# Fitting a nanobody to a bacterial DNA repair protein

The surface this nanobody covers is a patch of helices and loops, including a loop near the N-terminus, on a bacterial methylated-DNA--protein-cysteine methyltransferase. All structures and outcomes here are computed predictions, not laboratory measurements.

Target sequence: MPDYCLMPDTPAGPLLLQASSQALESVRFLRTFPLSEGESITQATHHPVLHQASEELLAYFAGKLTHFTTPLEPGGTAFQRQVWEALRQIPWGETRTYGEIAHQIGNPAASRAVGLANNRNRLPFFIPCHRVIGASGKLVGYAGGLDVKQALLSLEGIRIAL

Starting nanobody: EVQLVESGGGLVQPGGSLRLSCAASDYPIIFYLMGWYRQAPGKGREFVAAINSYGSTDYADSVKGRFTISRDNSKNTVYLQMNSLRAEDTAVYYCAARPYGEKEFGYWGQGTQVTVSS

Here is the predicted structure of the unmutated complex.
Amino acid sequence: MPDYCLMPDTPAGPLLLQASSQALESVRFLRTFPLSEGESITQATHHPVLHQASEELLAYFAGKLTHFTTPLEPGGTAFQRQVWEALRQIPWGETRTYGEIAHQIGNPAASRAVGLANNRNRLPFFIPCHRVIGASGKLVGYAGGLDVKQALLSLEGIRIAL
Amino acid sequence: EVQLVESGGGLVQPGGSLRLSCAASDYPIIFYLMGWYRQAPGKGREFVAAINSYGSTDYADSVKGRFTISRDNSKNTVYLQMNSLRAEDTAVYYCAARPYGEKEFGYWGQGTQVTVSS
Repeated sequence: MPDYCLMPDTPAGPLLLQASSQALESVRFLRTFPLSEGESITQATHHPVLHQASEELLAYFAGKLTHFTTPLEPGGTAFQRQVWEALRQIPWGETRTYGEIAHQIGNPAASRAVGLANNRNRLPFFIPCHRVIGASGKLVGYAGGLDVKQALLSLEGIRIAL
Repeated sequence: EVQLVESGGGLVQPGGSLRLSCAASDYPIIFYLMGWYRQAPGKGREFVAAINSYGSTDYADSVKGRFTISRDNSKNTVYLQMNSLRAEDTAVYYCAARPYGEKEFGYWGQGTQVTVSS
């Protein structure tokens, strides 16, 4: 059974974190994907993974953390995991294009599929999908909203025009 | 660290309006709870209003219905619209920022004077 942590007030709005006993499994933007009618969440108590994840995320938003150490278990298809692993390798303060990620995973023709996998990232922030941009240098979609994506890049010292 | 500069204060008659601005630099304000405080001569600093990163607001009872806090994250600016001003609103108004996860506002502007007088 997954355990949950609600972060009710963050720069990206309310966030719902989900973890097993071993690893963080998802981060959900409740502004974009609200709880269903009748859906209720019981806050986990004394959950080391969720505690680590929430503390690291707050430190990241404060500009005090550039590398996450929370263990991650996003699941997904084999292709999604290839893409997400390539995203994890993008250093803080750097960006890649969708084509560059496609090339990195050995499938240079797959830029559109990389974009879809990037958009389907189950662990935003921890897997830095916000660091992937279009070939023109413009922002193309983000599950938490383009305003949040631009702010995250700005926090990391990257200037992007909308 | 974020730097905050207030503007827009001045002298106004009772019943009048002013709009304060807080221009932020060196860090994006989307990462802060933003607020306005005020301090009248000889008194302690008093909470006025706060706004989180996506627009949820809170107000002191003394200003509800008269003051409106807003933010424009793309301009890195916070505003306080003050309507129906009263003599007791006379104070230095301070913009403040609190990082999420902290208990207290840690970054402050130098303040702007608002004087309400006939």

Residues are numbered sequentially along each chain, not by an antibody scheme. Every substitution is in the binder, and each variant is built on and compared with the working design, the best so far.

## 1. F31Y

If F31Y were the only difference, would predicted binding remain the same? F31, in CDR1, rests against target P11, F61, A151, L152 and L155.

No, it would fall sharply, and no reliable pose emerges. The added hydroxyl probably suits this nonpolar patch poorly.

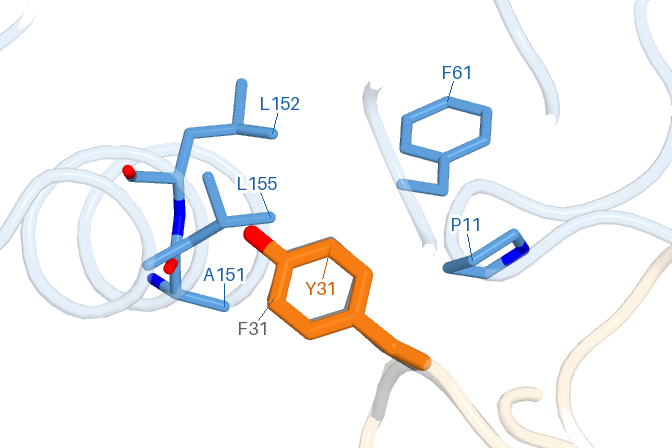
F31Y laid onto the earlier pose by target P11, F61 and L155, with the old side chain gray, the new orange and the target blue. Each close-up shows one of several predicted models, with close polar atoms joined by dashes; only those that persist from model to model count as bonds in the text.

## 2. Y100L/G101I

How should Y100L/G101I rank against the working design? In CDR3, Y100 lies along target D9, T10 and P11, while G101 grazes target L58.

Far below it, with no trustworthy predicted placement. Losing the broad ring or crowding the glycine's space could each be responsible.

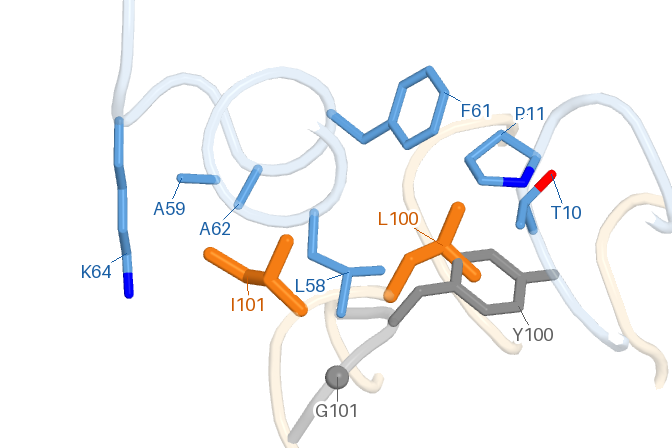
Y100L/G101I laid onto the earlier pose by target T10, P11 and L58.

## 3. Y27W

How would you describe the impact of Y27W? Y27, in CDR1, hydrogen-bonds to the backbone of target F61, A62 and G63 and touches target L155.

Strongly negative, by prediction, leaving the pose uncertain. Tryptophan is bulkier and lacks the hydroxyl, so it probably cannot reproduce tyrosine's fit.

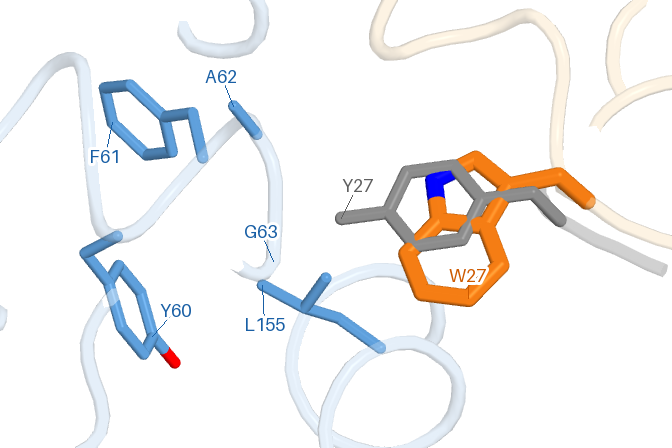
Y27W near target F61, A62, G63 and L155.

## 4. I30F/F31L

What happens if we go with I30F/F31L? In CDR1, I30 meets target V148 and A151, and F31 covers the nonpolar patch beside them.

Predicted binding gets much weaker, and no convincing complex forms. A ring at position 30 may be too large, but neither substitution is tested alone.

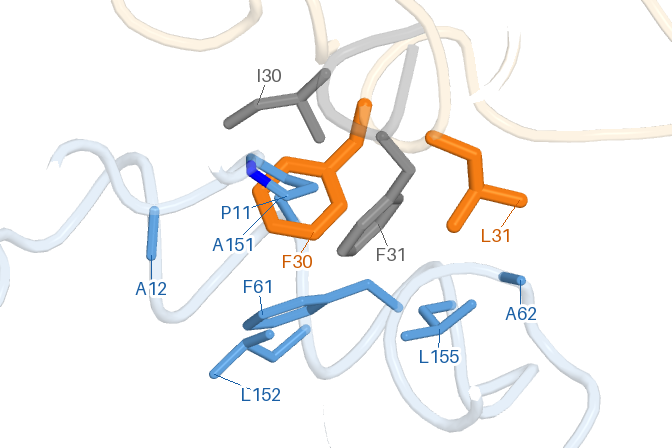
I30F/F31L near target P11, F61, A151 and L155.

## 5. I30L/N52R

How would I30L/N52R change the interaction? I30 touches target V148 and A151, and N52, in CDR2, hydrogen-bonds to target D9.

It is predicted to strengthen it, so this becomes the working design. R52 lies against D9 and forms a salt bridge, while L30 touches target P11 and A151. Binder P28 also gains target S154 and L155, and binder Y54 gains target A12. Charge pairing and a better-shaped side chain may both contribute.

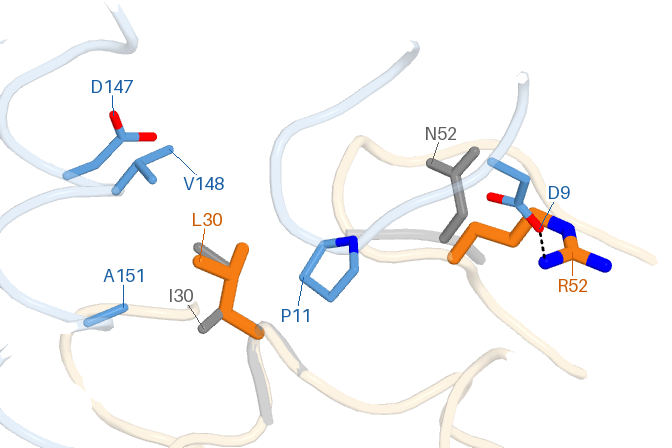
I30L/N52R near target D9, P11, V148 and A151.

## 6. L30I

If L30I were the only difference, would predicted binding remain the same? L30 bridges target P11 and A151, and this reversal leaves R52 in place.

No, it would decrease. I30 keeps only A151, and binder P28 loses target S154 and L155, although binder Y27 regains a hydrogen bond to the target's A62 backbone. Leucine therefore helps in its own right, perhaps because branching farther from the backbone lets CDR1 sit better.

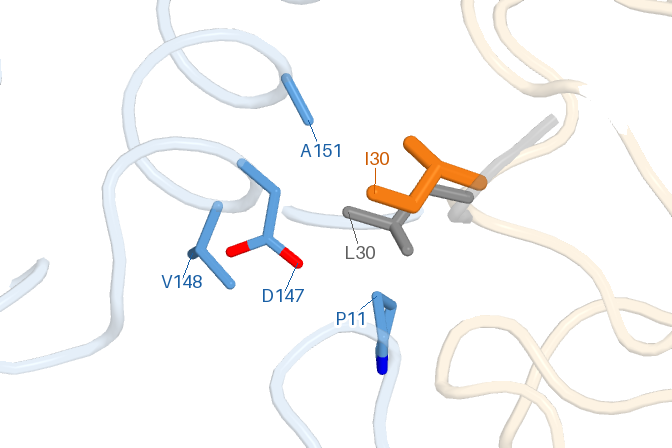
L30I near target P11, V148 and A151.

## 7. P99K

How should P99K rank against the working design? P99, in CDR3, has no persistent contact with the target.

Far below it, with no dependable predicted pose. Lost contacts cannot explain this; a long, charged side chain may simply be hard to accommodate here.

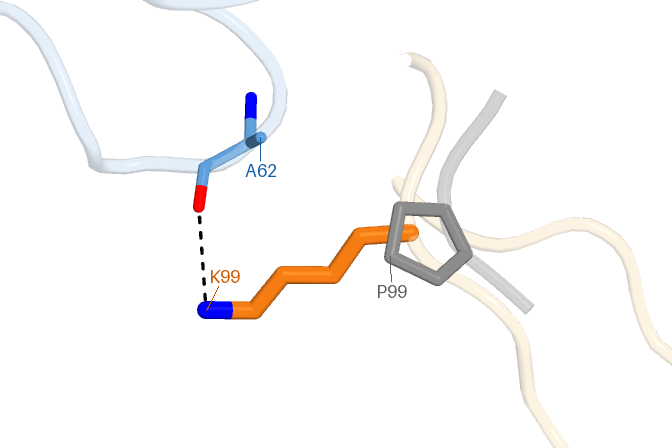
P99K near target A62.

## 8. P28R/S53I

How would you describe the impact of P28R/S53I? P28, in CDR1, leans on target S154 and L155, and S53, in CDR2, on target P11.

Heavily negative in the prediction, which cannot place the binder with confidence. Both substitutions enlarge small interface residues, and either might cause crowding.

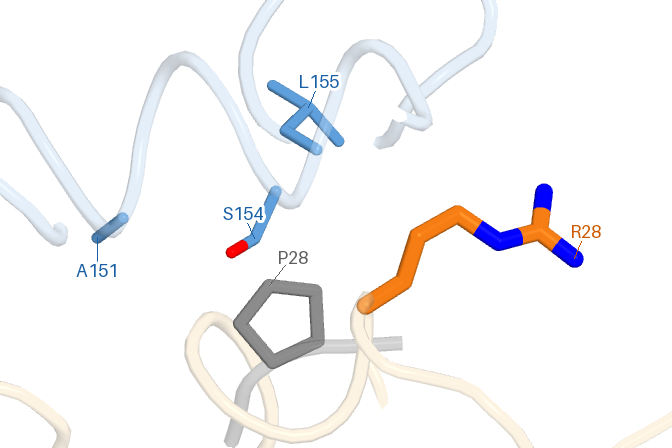
P28R near target A151, S154 and L155.

## 9. Y27F/Y100R

What happens if we go with Y27F/Y100R? Y27 hydrogen-bonds to the backbone of target F61 and G63 and touches G63 and L155. Y100 covers target D9, T10 and P11.

Predicted binding gets far weaker, without a credible pose. One position loses its hydroxyl and the other its ring, and their effects cannot be separated.

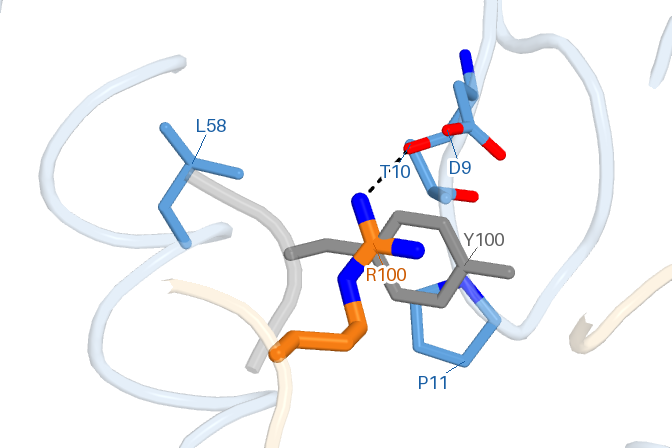
Y100R near target D9, T10 and P11.

## 10. R52D

How would R52D change the interaction? R52 forms the salt bridge with target D9.

It is expected to weaken it greatly, and no clear pose remains. Aspartate puts a negative charge opposite another, probably turning attraction into repulsion.

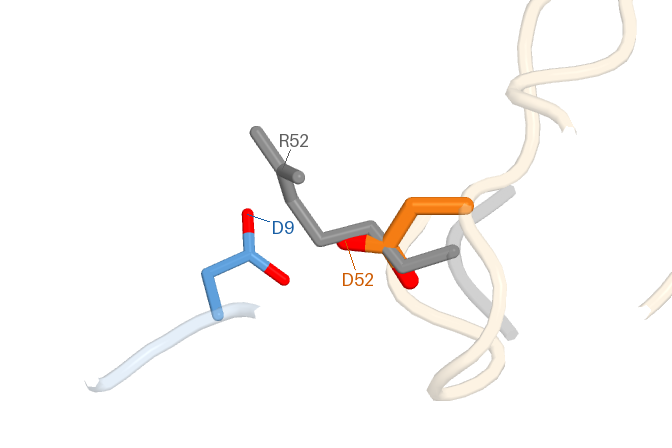
R52D near target D9.

## 11. T57A

If T57A were the only difference, would predicted binding remain the same? T57, in CDR2, makes no lasting target contact.

No, it would increase, and the working design takes on T57A. Alanine makes no lasting contact either, so the contacts do not explain the gain.

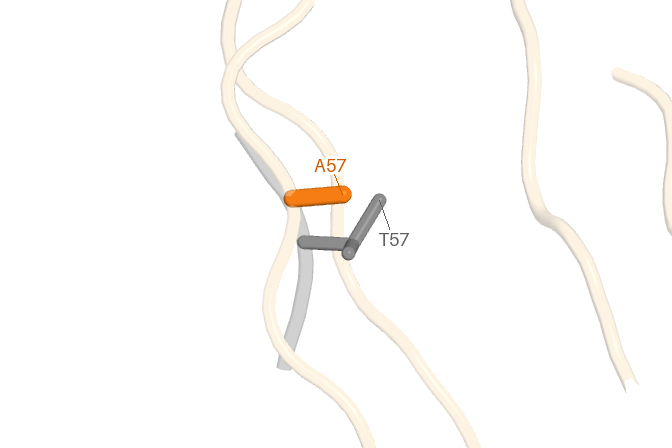
T57A, with no target residue close enough to draw.

## 12. P99T

How should P99T rank against the working design? P99 still has no regular partner on the target.

About level in predicted binding, so proline stays. T99 touches target A62 to no evident benefit. Since threonine is tolerated and lysine is not, size or charge seems to matter more than proline's rigidity.

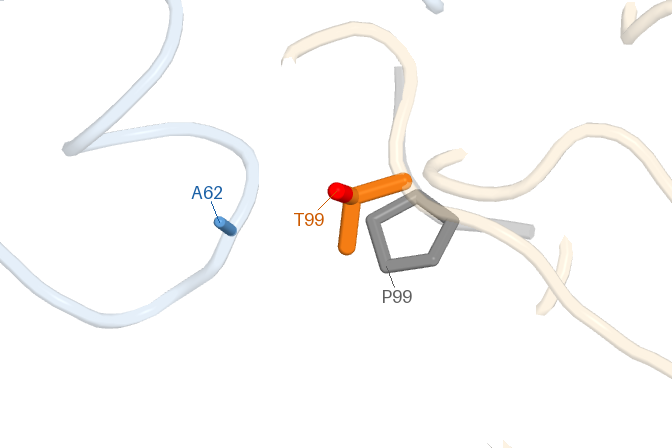
P99T near target A62.

## 13. Y27H

How would you describe the impact of Y27H? Y27 still hydrogen-bonds to the backbone of target F61 and G63 and touches G63 and L155.

Negative, according to the prediction. H27 retains only L155, probably because the shorter side chain cannot reach those backbone partners in this pose.

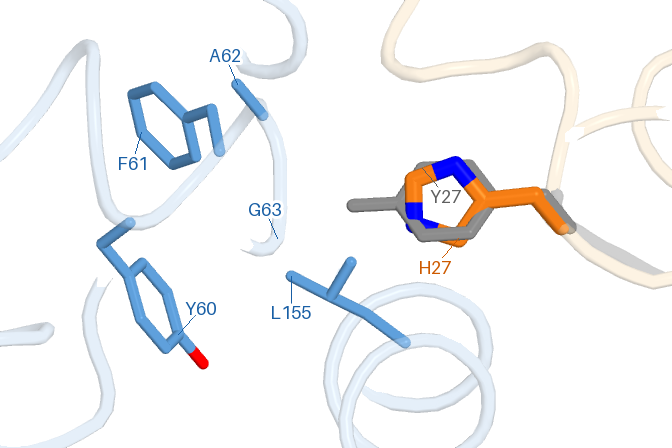
Y27H near target F61, G63 and L155.

## 14. F31D/Y54H

What happens if we go with F31D/Y54H? F31 sits on target P11, F61, A151, L152 and L155, while Y54, in CDR2, rests on target R31.

Predicted binding drops steeply, and the pose is unresolved. Burying a charge in a nonpolar patch is a plausible cause, though Y54H may contribute.

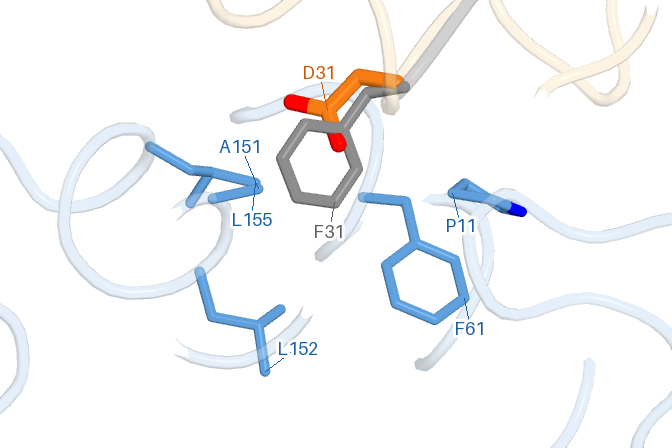
F31D laid onto the earlier pose by target P11, F61 and L155.

## 15. F31L/Y54F

How would F31L/Y54F change the interaction? Again F31 starts on the nonpolar patch and Y54 against target R31.

It is predicted to strengthen it, and both substitutions enter the working design. L31 touches only target A151 and L155, while F54 spans target A12, R31 and V148. Binder P99 and E102 gain target A62, and binder Y27 loses its backbone hydrogen bonds and its contact with target L155.

The binder appears to resettle, perhaps letting the less polar ring at 54 pack more widely. Neither substitution can claim the credit alone, but leucine at 31 is evidently acceptable in this setting, despite its poor showing alongside I30F.

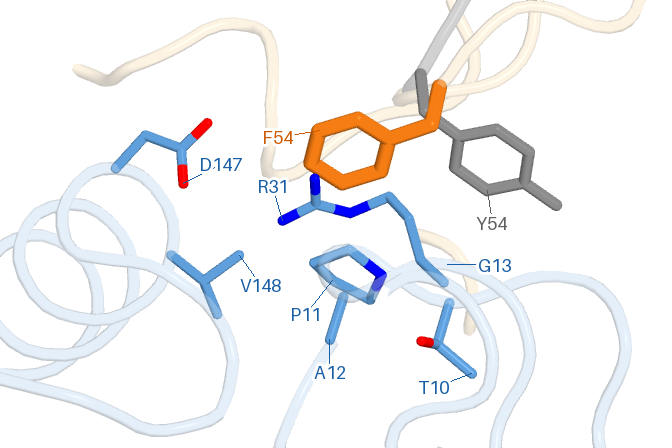
Y54F near target A12, R31 and V148.

## 16. Y27A

If Y27A were the only difference, would predicted binding remain the same? Y27 now touches just target S154.

Yes, roughly, and tyrosine is kept. A27 has no sustained target contact. With the hydrogen bonds already gone, this once-sensitive position apparently has little left to lose.

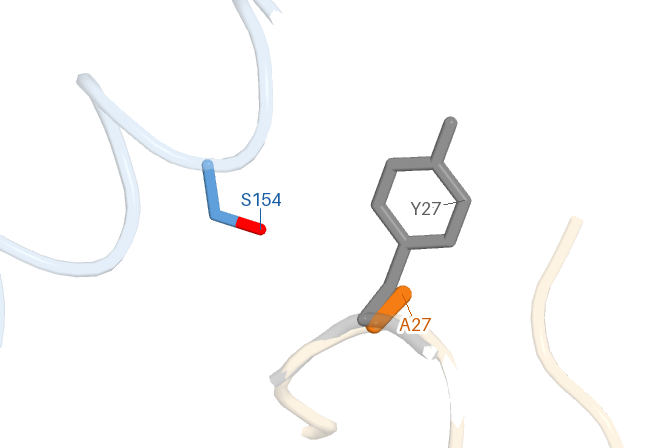
Y27A near target S154.

## 17. L30D/L31R

How should L30D/L31R rank against the working design? L30 nestles among target P11, D147, V148 and A151, and L31 meets target A151 and L155.

Far below it, with no reliable predicted complex. Both substitutions bring charge onto largely nonpolar surface, and the aspartate may also repel target D147.

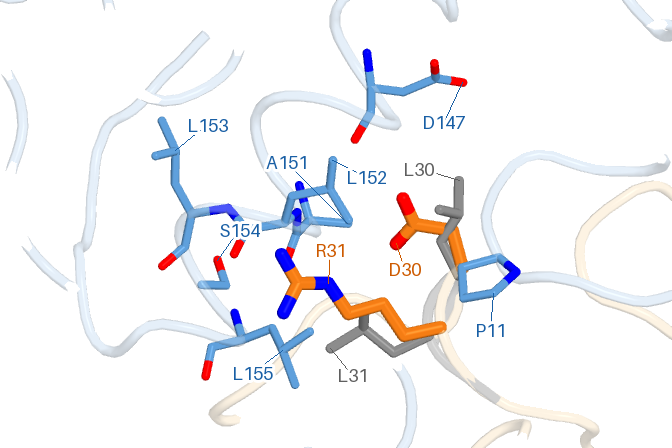
L30D/L31R laid onto the earlier pose by target P11, D147, A151 and L155.

## What this target wants

The best design, from variant 15, carries I30L/F31L/N52R/Y54F/T57A. Its predicted binding is far better than the start's, and its modelled interface is moderately confident.

Final sequence: EVQLVESGGGLVQPGGSLRLSCAASDYPILLYLMGWYRQAPGKGREFVAAIRSFGSADYADSVKGRFTISRDNSKNTVYLQMNSLRAEDTAVYYCAARPYGEKEFGYWGQGTQVTVSS

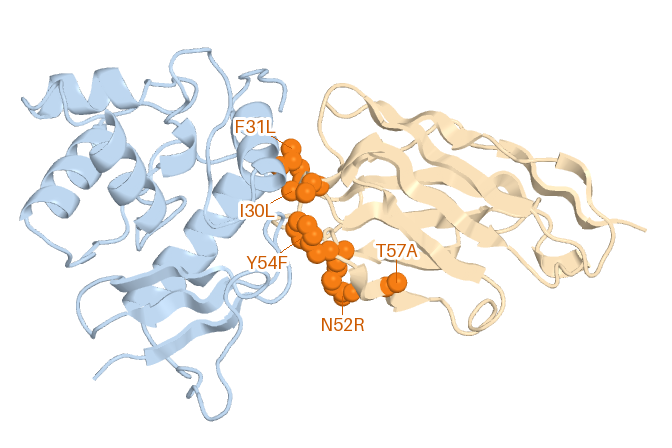
The final complex, with the target pale blue, the binder pale orange and side chains that differ from the start as orange spheres.

The predictions favor a nonpolar center: leucines at binder positions 30 and 31 against the target helix bearing V148, A151 and L155, with L30 also reaching target P11. Around the target's N-terminal loop, they favor arginine at 52 to pair with D9, phenylalanine at 54 over A12 and nearby R31, and the original Y100 along D9 to P11. Support for L31, F54 and Y100 comes only from paired substitutions.

At the edges, binder D26 forms a backbone hydrogen bond with target R159, and binder E102 a salt bridge with target K64, though neither position is varied. The predictions also favor keeping P28 and S53 compact and, for unclear reasons, alanine at 57. Tyrosine at 27 seems to matter only while it reaches the target backbone.

They argue against charge at 30 and 31, tyrosine at 31, an acid at 52 facing target D9, and lysine at 99.